Substitutions in a minibinder against a folate pathway diphosphokinase

The target was 2-amino-4-hydroxy-6-hydroxymethyldihydropteridine diphosphokinase from Gammaproteobacteria.

Target sequence: MSTTVYLGLGSNIEPAKHIRSAIVALRNAFGPLDISPIYESRAVGFEGDNFLNLVVQLTTHQTLLELIDTLHSIEDQLGRRRNGPKFSARTIDIDILLYGELVCDKPITLPRPEITENAYVLKPLCDLAPDVFHPGTDLTYRELWQRYPKDKQSLWPVSLDL

Starting binder sequence: SMTRKIRELEELRREFQAAQQALLEKFQAWEDKQFAEFLRKLEAGEESEEKVLDQYEWAMKNGLHQYLKDKDYLRRQFFDYVREILARPN

The two are predicted to dock like this:
Amino acid sequence: MSTTVYLGLGSNIEPAKHIRSAIVALRNAFGPLDISPIYESRAVGFEGDNFLNLVVQLTTHQTLLELIDTLHSIEDQLGRRRNGPKFSARTIDIDILLYGELVCDKPITLPRPEITENAYVLKPLCDLAPDVFHPGTDLTYRELWQRYPKDKQSLWPVSLDL
Amino acid sequence: SMTRKIRELEELRREFQAAQQALLEKFQAWEDKQFAEFLRKLEAGEESEEKVLDQYEWAMKNGLHQYLKDKDYLRRQFFDYVREILARPN
């Protein structure tokens, strides 16, 4: 069974480099990708550097558990350095936003709560899937973006060849 | 030898604990900065108290989420190294 998946990608450590590497790894693992515009934002997390964020759409035959394992492996391999410290900062963040229309709390929460909470997730997801309904609701991503308070987060598009 | 593997695992564990402590200290320093900013905004009085509190809670939620993801990443790296050590011939 083939499932449509949306992934959120983010990086604030050499972000152009690490996003490109993640896209290559994802293409190798899953085949063709649909890729949103890329956005820069001021991070609201505990590290205050600007992030680059985007959303990727793909299809897979993997179960949710298999997908989680695959994505963690990609993050880990991209972050691993043979000549640097053994334990280093996470260079790429790859989150499962949606797994088909699945609504669950385990093994992870889906739809991912950040979709409706953070502009750097919602905007690129809306760009790819404006007329798709947020699972468990009657709102499309276009409608969710229209409702989102635009002064909550500063967000601007950037260009990057992928 | 198994003795060599054990020695390597003990050193790895110490390195892992040091990395966990460094991450915690970075997060706690950031938390202190968020609280100071929260107090500064309350004292400035340029926004309602409710709005200032919502901003602080928002920041703290996102920072905690990031900390937990970074912590899990360290844990995954630790076990990848453990597997490498154990995979070597004795």
């Amino acid at each position: 069974m083939s499932t449509t998946v949306y992934l959120g990608l983010g990086s604030n450590i050499e972000p152009a480099k690490h996003i490109r590497s993640a896209i290559v790894a994802l293409r190798n693992a899953f085949g063709p990708l649909d890729i949103s515009p890329i956005y820069e934002s001021r991070a609201v997390g505990f590290e205050g550097d600007n992030f680059l964020n985007l959303v990727v759409q793909l299809t897979t035959h993997q179960t949710l558990l298999e997908l989680i394992d695959t994505l963690h492996s990609i993050e880990d391999q991209l972050g691993r350095r043979r000549n640097g410290p053994k334990f280093s900062a996470r260079t790429i963040d790859i989150d499962i936003l949606l797994y088909g229309e699945l609504v669950c709390d385990k093994p992870i929460t889906l739809p991912r709560p950040e979709i409706t909470e953070n502009a750097y997730v919602l905007k690129p997801l809306c760009d790819l899937a404006p007329d798709v309904f947020h699972p468990g609701t009657d709102l499309t991503y276009r409608e969710l973006w229209q409702r989102y308070p635009k002064d909550k987060q500063s967000l601007w598009p950037v260009s990057l060849d992928l | 030898s198994m003795t060599r593997k054990i020695r390597e695992l003990e050193e790895l564990r110490r390195e892992f604990q040091a990395a966990q402590q460094a991450l915690l200290e970075k997060f706690q320093a950031w938390e202190d900065k968020q609280f100071a900013e929260f107090l500064r905004k309350l004292e400035a009085g340029e926004e309602s108290e409710e709005k200032v509190l919502d901003q602080y809670e928002w920041a703290m939620k996102n920072g905690l989420h990031q900390y937990l993801k970074d912590k899990d990443y360290l844990r995954r790296q630790f076990f990848d190294y453990v597997r490498e050590i154990l995979a070597r011939p004795n």

All structures and effects on binding described here were computed, and none was measured.

The first candidate carried L12A, E15R and F16L in the binder's first helix. All three original residues lay against target F87, and E15 also formed a salt bridge with target K86. The candidate was a poorer predicted binder than the starting design, which remained the current lead. No reliable bound arrangement emerged. Smaller side chains around F87 and a positive charge beside K86 could each have contributed.

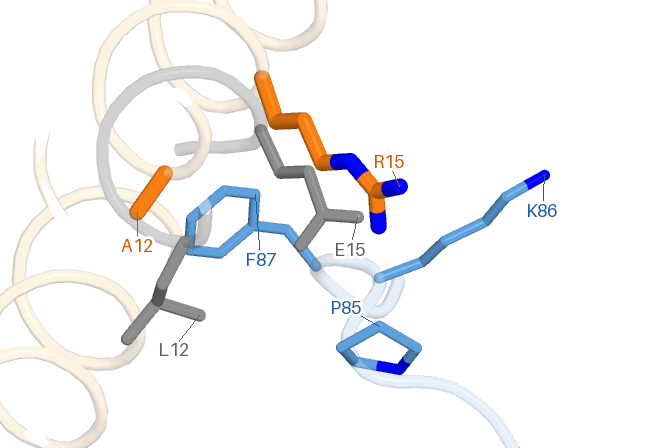
E15R and L12A near target P85, K86 and F87, with old side chains in gray, new ones in orange and target residues in blue. Each close-up shows one of several predicted models, with close polar atoms joined by dashes; some don't hold up in repeat predictions, and the text doesn't count them.

The next candidate combined A19Q, K61R and D70E. A19 had touched target F87, while K61 and D70 had formed salt bridges with target E117 and R90, respectively. By the model, it was less likely to bind and was set aside. Q19 still touched F87, but both salt bridges disappeared: R61 lay near target K152, and E70 near target E47, although it hydrogen-bonded to the R90 backbone. Conserving charge had apparently not prevented a trade of attraction for repulsion.

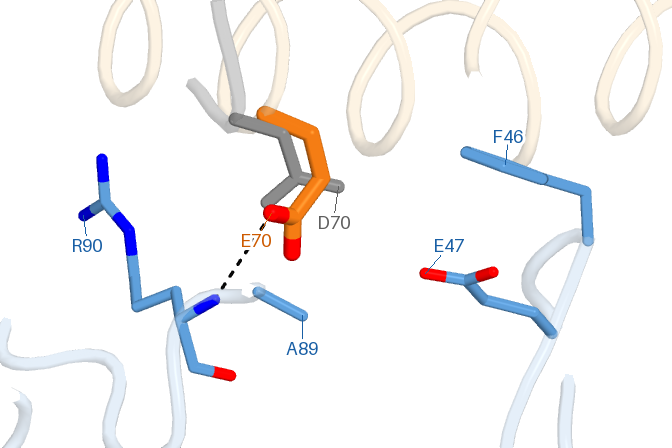
D70E beside target F46, E47, A89 and R90.

N62Y replaced a second-helix asparagine that rested on target V44 and hydrogen-bonded to target N118. Predicted binding was about the same, so the current lead stood. Tyrosine kept the V44 contact without the hydrogen bond, suggesting that this bond was dispensable or was offset by new ones from binder Q66 and Q77.

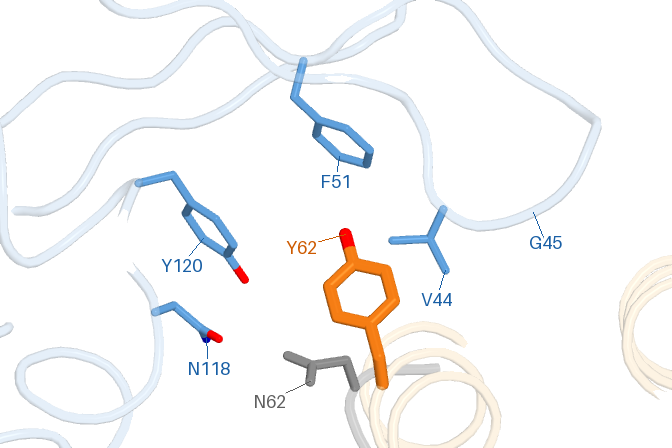
N62Y among target V44, G45, F51, N118 and Y120.

Y67L exchanged a ring that lay against target F46 for an aliphatic side chain. The candidate was neither more nor less likely to bind, by the model, and was not adopted. L67 made no lasting target contact, so the ring had probably contributed little.

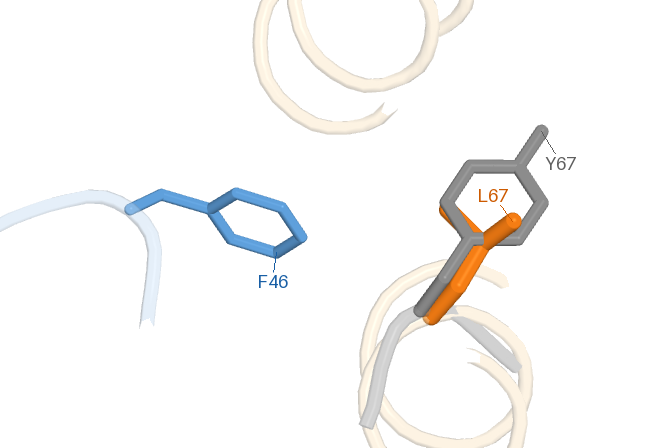
Y67L next to target F46.

E15Q neutralized the glutamate that paired with target K86 and touched target F87. This gave a comparable predicted binder and left the current lead in place. Q15 retained only the F87 contact, implying that the salt bridge was not essential.

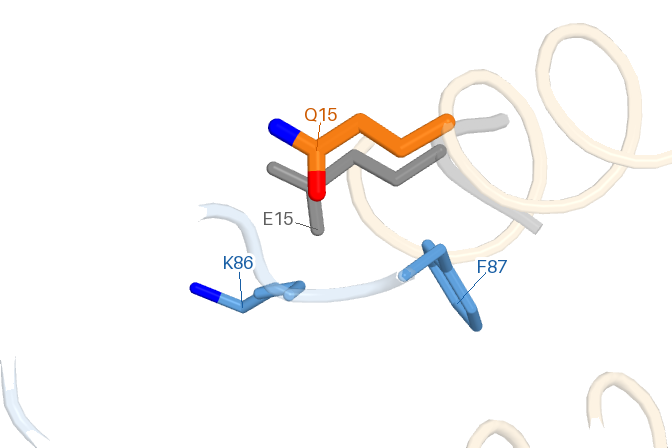
E15Q beside target K86 and F87.

K26R and Y73F were tried together. K26 had touched target F46 and paired with target E47, and Y73 had rested against target D76 and R90. Again the prediction hardly moved, and neither substitution was kept. R26 preserved the salt bridge but left F46, while F73 held the tyrosine's contacts and added target A89. The hydroxyl group seemed unnecessary.

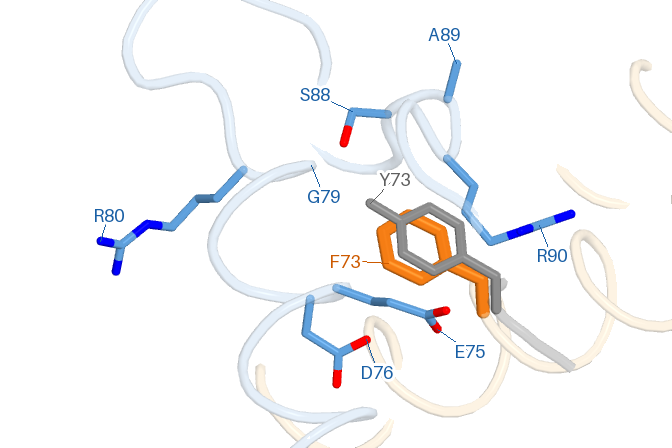
Y73F with target E75, D76, G79, R80, S88, A89 and R90.

Another candidate paired W58F with Q66D. W58 had contacted target V44, N118, K152 and Q153, and Q66 had touched target F46 and hydrogen-bonded to its backbone. The result was a better predicted binder and became the current lead. F58 kept the tryptophan's contacts except V44. D66 retained the F46 interactions, reached target G45, and gained a salt bridge and backbone hydrogen bond with target R90. Placing a carboxylate beside that arginine plausibly helped, although the two substitutions were not tested separately.

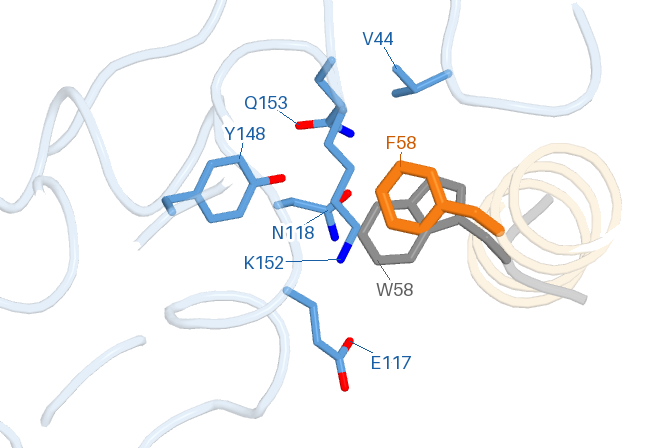
W58F among target V44, E117, N118, Y148, K152 and Q153.

F27M removed a first-helix ring that touched target F46. By the model, the likelihood of binding was essentially unchanged, and the substitution was dropped. M27 had no persistent target contact, but binder K33 now paired with target E47 and binder Q34 reached target G45, perhaps compensating.

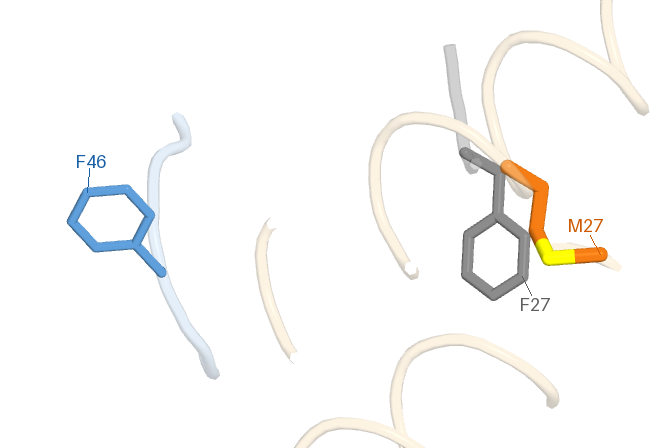
F27M next to target F46.

H65R altered a second-helix histidine that, in the current lead, hydrogen-bonded to target E114. This candidate was more likely to bind, by the model, and was carried forward. R65 lay against E114 and formed salt bridges with both it and target E117. A long, positively charged side chain probably suited this acidic patch better than a short, largely neutral one, even though binder D66 lost hydrogen bonds.

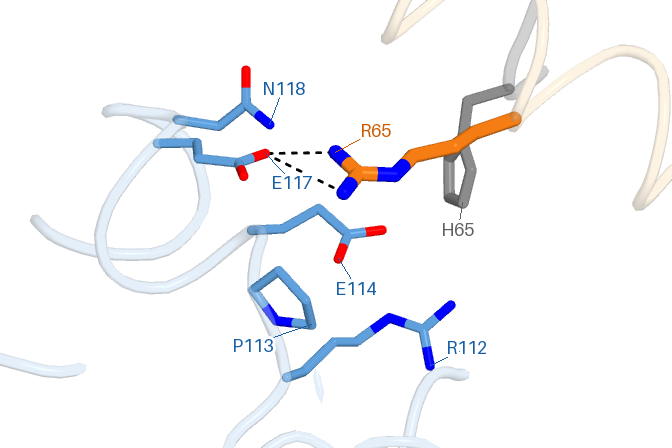
H65R with target R112, P113, E114, E117 and N118.

Y73E and R76D introduced acids into the second helix. Y73 had contacted target D76, A89 and R90, while R76 had touched target H72 and formed salt bridges with target E75 and D76. The candidate was a much poorer predicted binder and was discarded. E73 paired with R90 but sat close to the target's D76, and the binder's new aspartate only grazed R90. Presenting negative charge to an acidic helix was the likely problem.

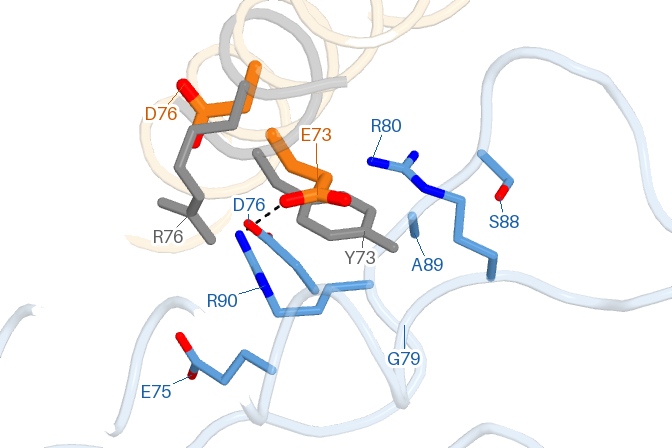
Y73E and R76D facing target E75, D76, G79, R80, S88, A89 and R90.

The following candidate carried Q21R, Q77R and D80N. Q21 had no regular target contact, Q77 touched target F87, and D80 lay near the like-charged target D76. It proved a better predicted binder and, with all three substitutions, became the current lead. R21 stayed clear of the target. R77 kept the F87 contact, formed a salt bridge with D76 and hydrogen-bonded to the backbones of target D76 and K86, despite lying near target R80. N80 also hydrogen-bonded to D76. Turning repulsion into attraction around this aspartate probably explained the gain, though no one substitution could be credited.

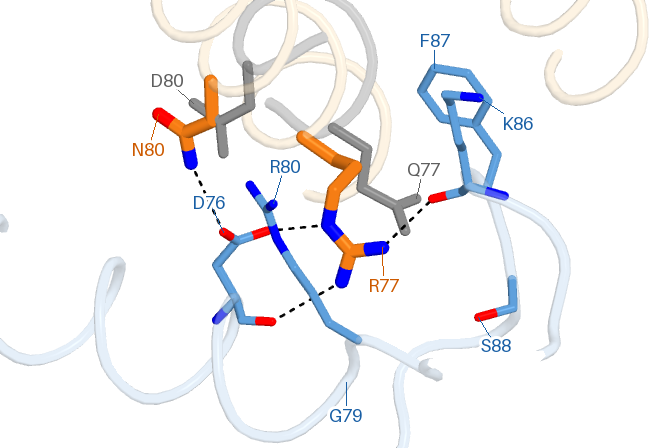
Q77R and D80N with target D76, G79, R80, K86, F87 and S88.

N62G, D70E and R76H came next. N62 had contacted target V44 and N118, D70 had paired with target R90, and R76 had touched target H72 and paired with target E75. By the model, this candidate was far less likely to bind, and it was rejected. G62 lost its contacts, E70 kept the salt bridge and touched target F46, and H76 retained only H72. Losing the E75 pairing may have mattered, as may glycine's tendency to destabilize helices.

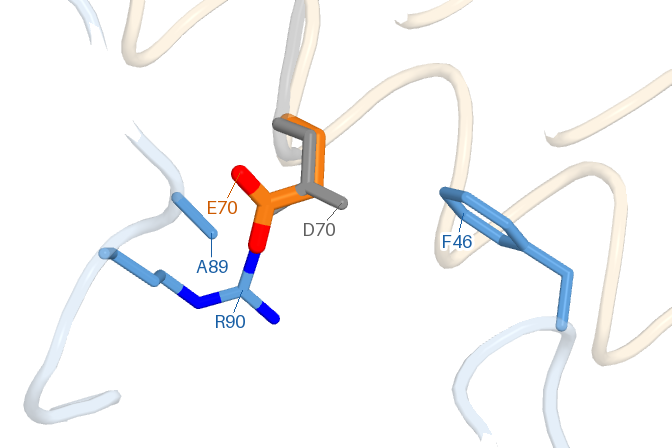
D70E beside target F46, A89 and R90.

Q34F, K61Y and Y73L were then combined. Q34 had lain against target G45 and F46, hydrogen-bonding to the F46 backbone; K61 had paired with target E117; and Y73 had rested on target R90. A poorer predicted binder resulted, and the current lead was retained. F34 made no stable contact, Y61 exchanged the salt bridge for a hydrogen bond and packing with E117, and L73 still touched R90. The lost polar interactions offered a possible explanation.

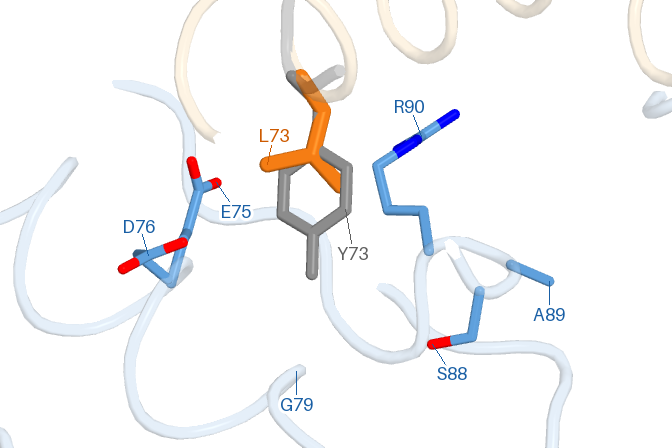
Y73L near target E75, D76, G79, S88, A89 and R90.

N62L and R76K revisited the asparagine beside target V44 and N118 and the arginine beside target H72 and E75. The candidate was much less likely to bind, by the model, and was not kept. L62 touched only V44, and K76 hydrogen-bonded to H72 without pairing with E75. Because N62Y had given up the N118 bond without evident cost, suspicion fell more on R76K, though the effects were not separated.

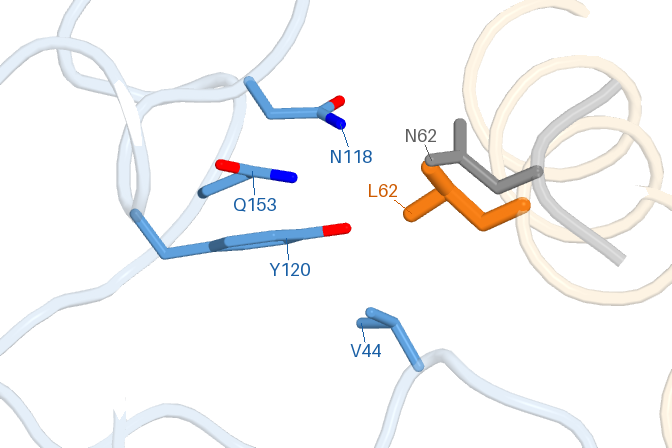
N62L among target V44, N118, Y120 and Q153.

E15R, K33R and E84W changed residues that formed salt bridges with target K86, E47 and R80, respectively; E15 also touched target F87. This was a far poorer predicted binder and went no further. The complex could not be modelled with confidence, as in the earlier candidate containing E15R. Since glutamine had been tolerated there, arginine beside K86 may have been more harmful than simple loss of the acid, but it was never tested alone.

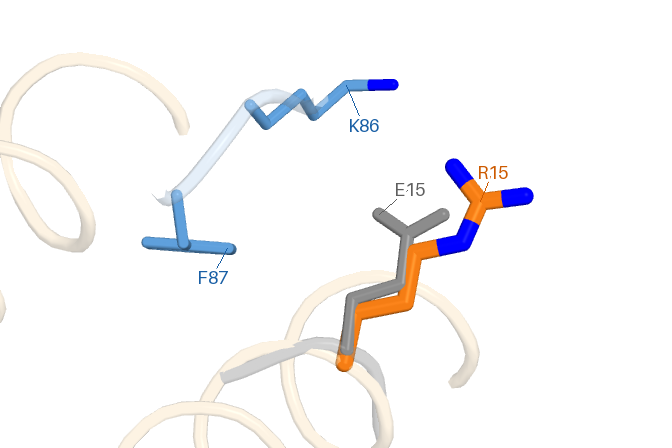
E15R near target K86 and F87, with the candidate superimposed on the current lead's pose.

R77Y, Y81W and E84L altered the end of the second helix. R77 had engaged target D76, R80, K86 and F87, Y81 had rested on R80 and K86, and E84 had paired with R80. The model made this candidate far less likely to bind, so the current lead stood. Y77 still packed widely and hydrogen-bonded to the target backbone, W81 contacted K86, and L84 scarcely reached R80. These contacts apparently could not replace the salt bridges to D76 and R80.

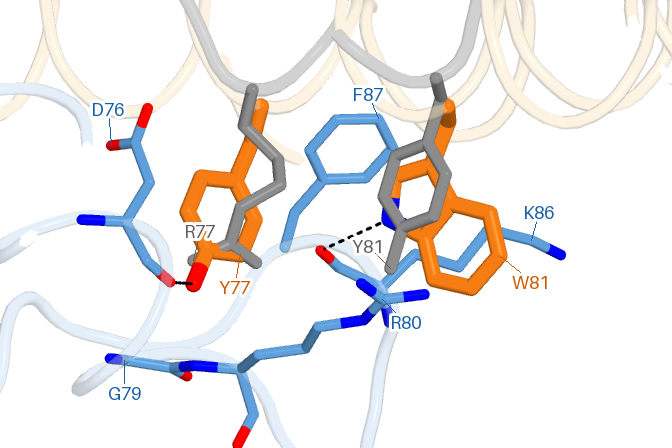
R77Y and Y81W with target D76, G79, R80, K86 and F87.

E37D and R65Q shortened a residue touching target F46 and another paired with target E114 and E117. The candidate was a poorer predicted binder and was set aside. D37 lost its contact, and Q65 only brushed the glutamates. This agreed with a preference for positive charge at position 65, although E37D may have contributed.

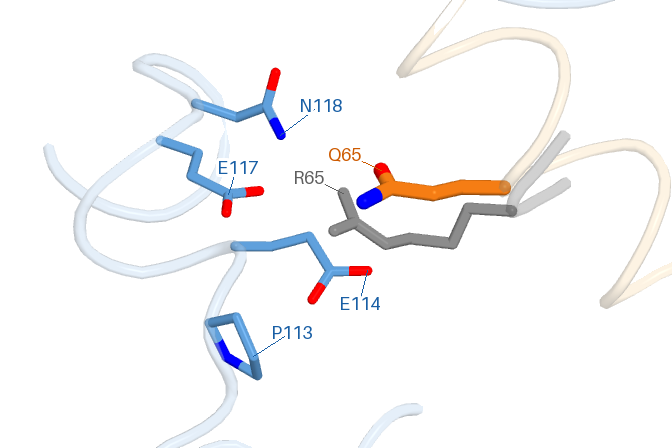
R65Q beside target P113, E114, E117 and N118.

K69P replaced a mid-helix lysine that lay against target R90, near target R112, and formed salt bridges with target D93, D95 and E114. By the model, binding became much less likely, and the current lead was kept. P69 barely reached R90, and binder D66 lost its salt bridge to that arginine. Proline removed the charge and probably distorted the helix as well.

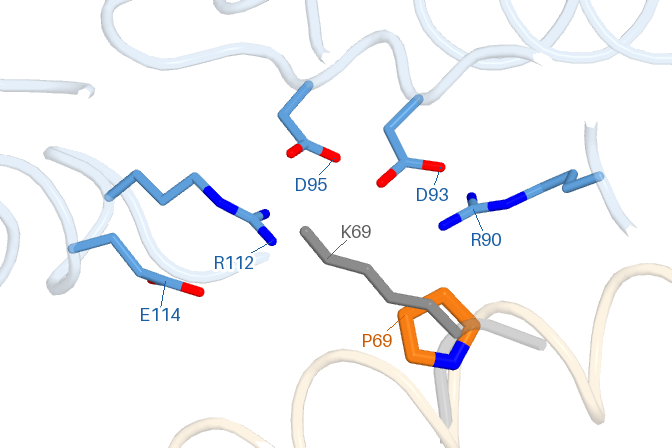
K69P among target R90, D93, D95, R112 and E114.

The best design overall carried Q21R, W58F, H65R, Q66D, Q77R and D80N. It was a far better predicted binder than the starting design, with a confidently modelled interface.

Final binder sequence: SMTRKIRELEELRREFQAAQRALLEKFQAWEDKQFAEFLRKLEAGEESEEKVLDQYEFAMKNGLRDYLKDKDYLRRRFFNYVREILARPN

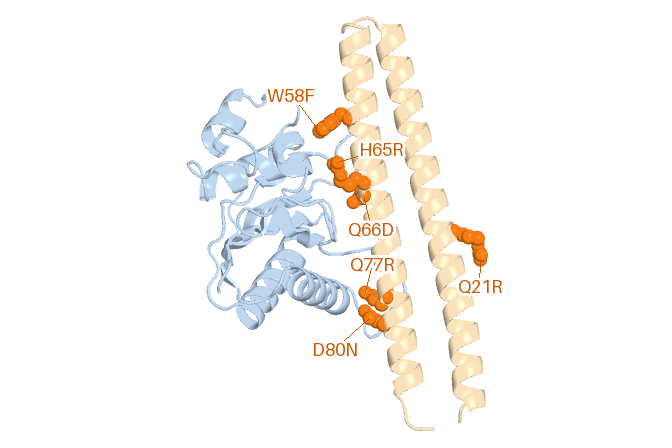
The final complex, with the target in pale blue, the binder in pale orange and side chains that differ from the start as orange spheres.

The predictions favored a second helix whose charges complemented the target's. On the binder, this meant K69 facing target D93, D95 and E114; R65 and K61 facing the E114 and E117 patch; R76 facing E75; and R77 with a neutral N80 facing D76. Acidic binder residues suited the target's arginines, with D66 and D70 at R90 and E84 at R80. Binder L12, F16, A19, L74 and F78 provided a nonpolar cradle for target F87, and F58 covered target V44, K152 and Q153, whereas the binder's rings at 27 and 67 were individually dispensable. The predictions argued against proline at 69 and, less certainly because other substitutions accompanied them, against arginine at 15, glutamate at 70, acids facing target D76, and any of the tested replacements for R76, even lysine.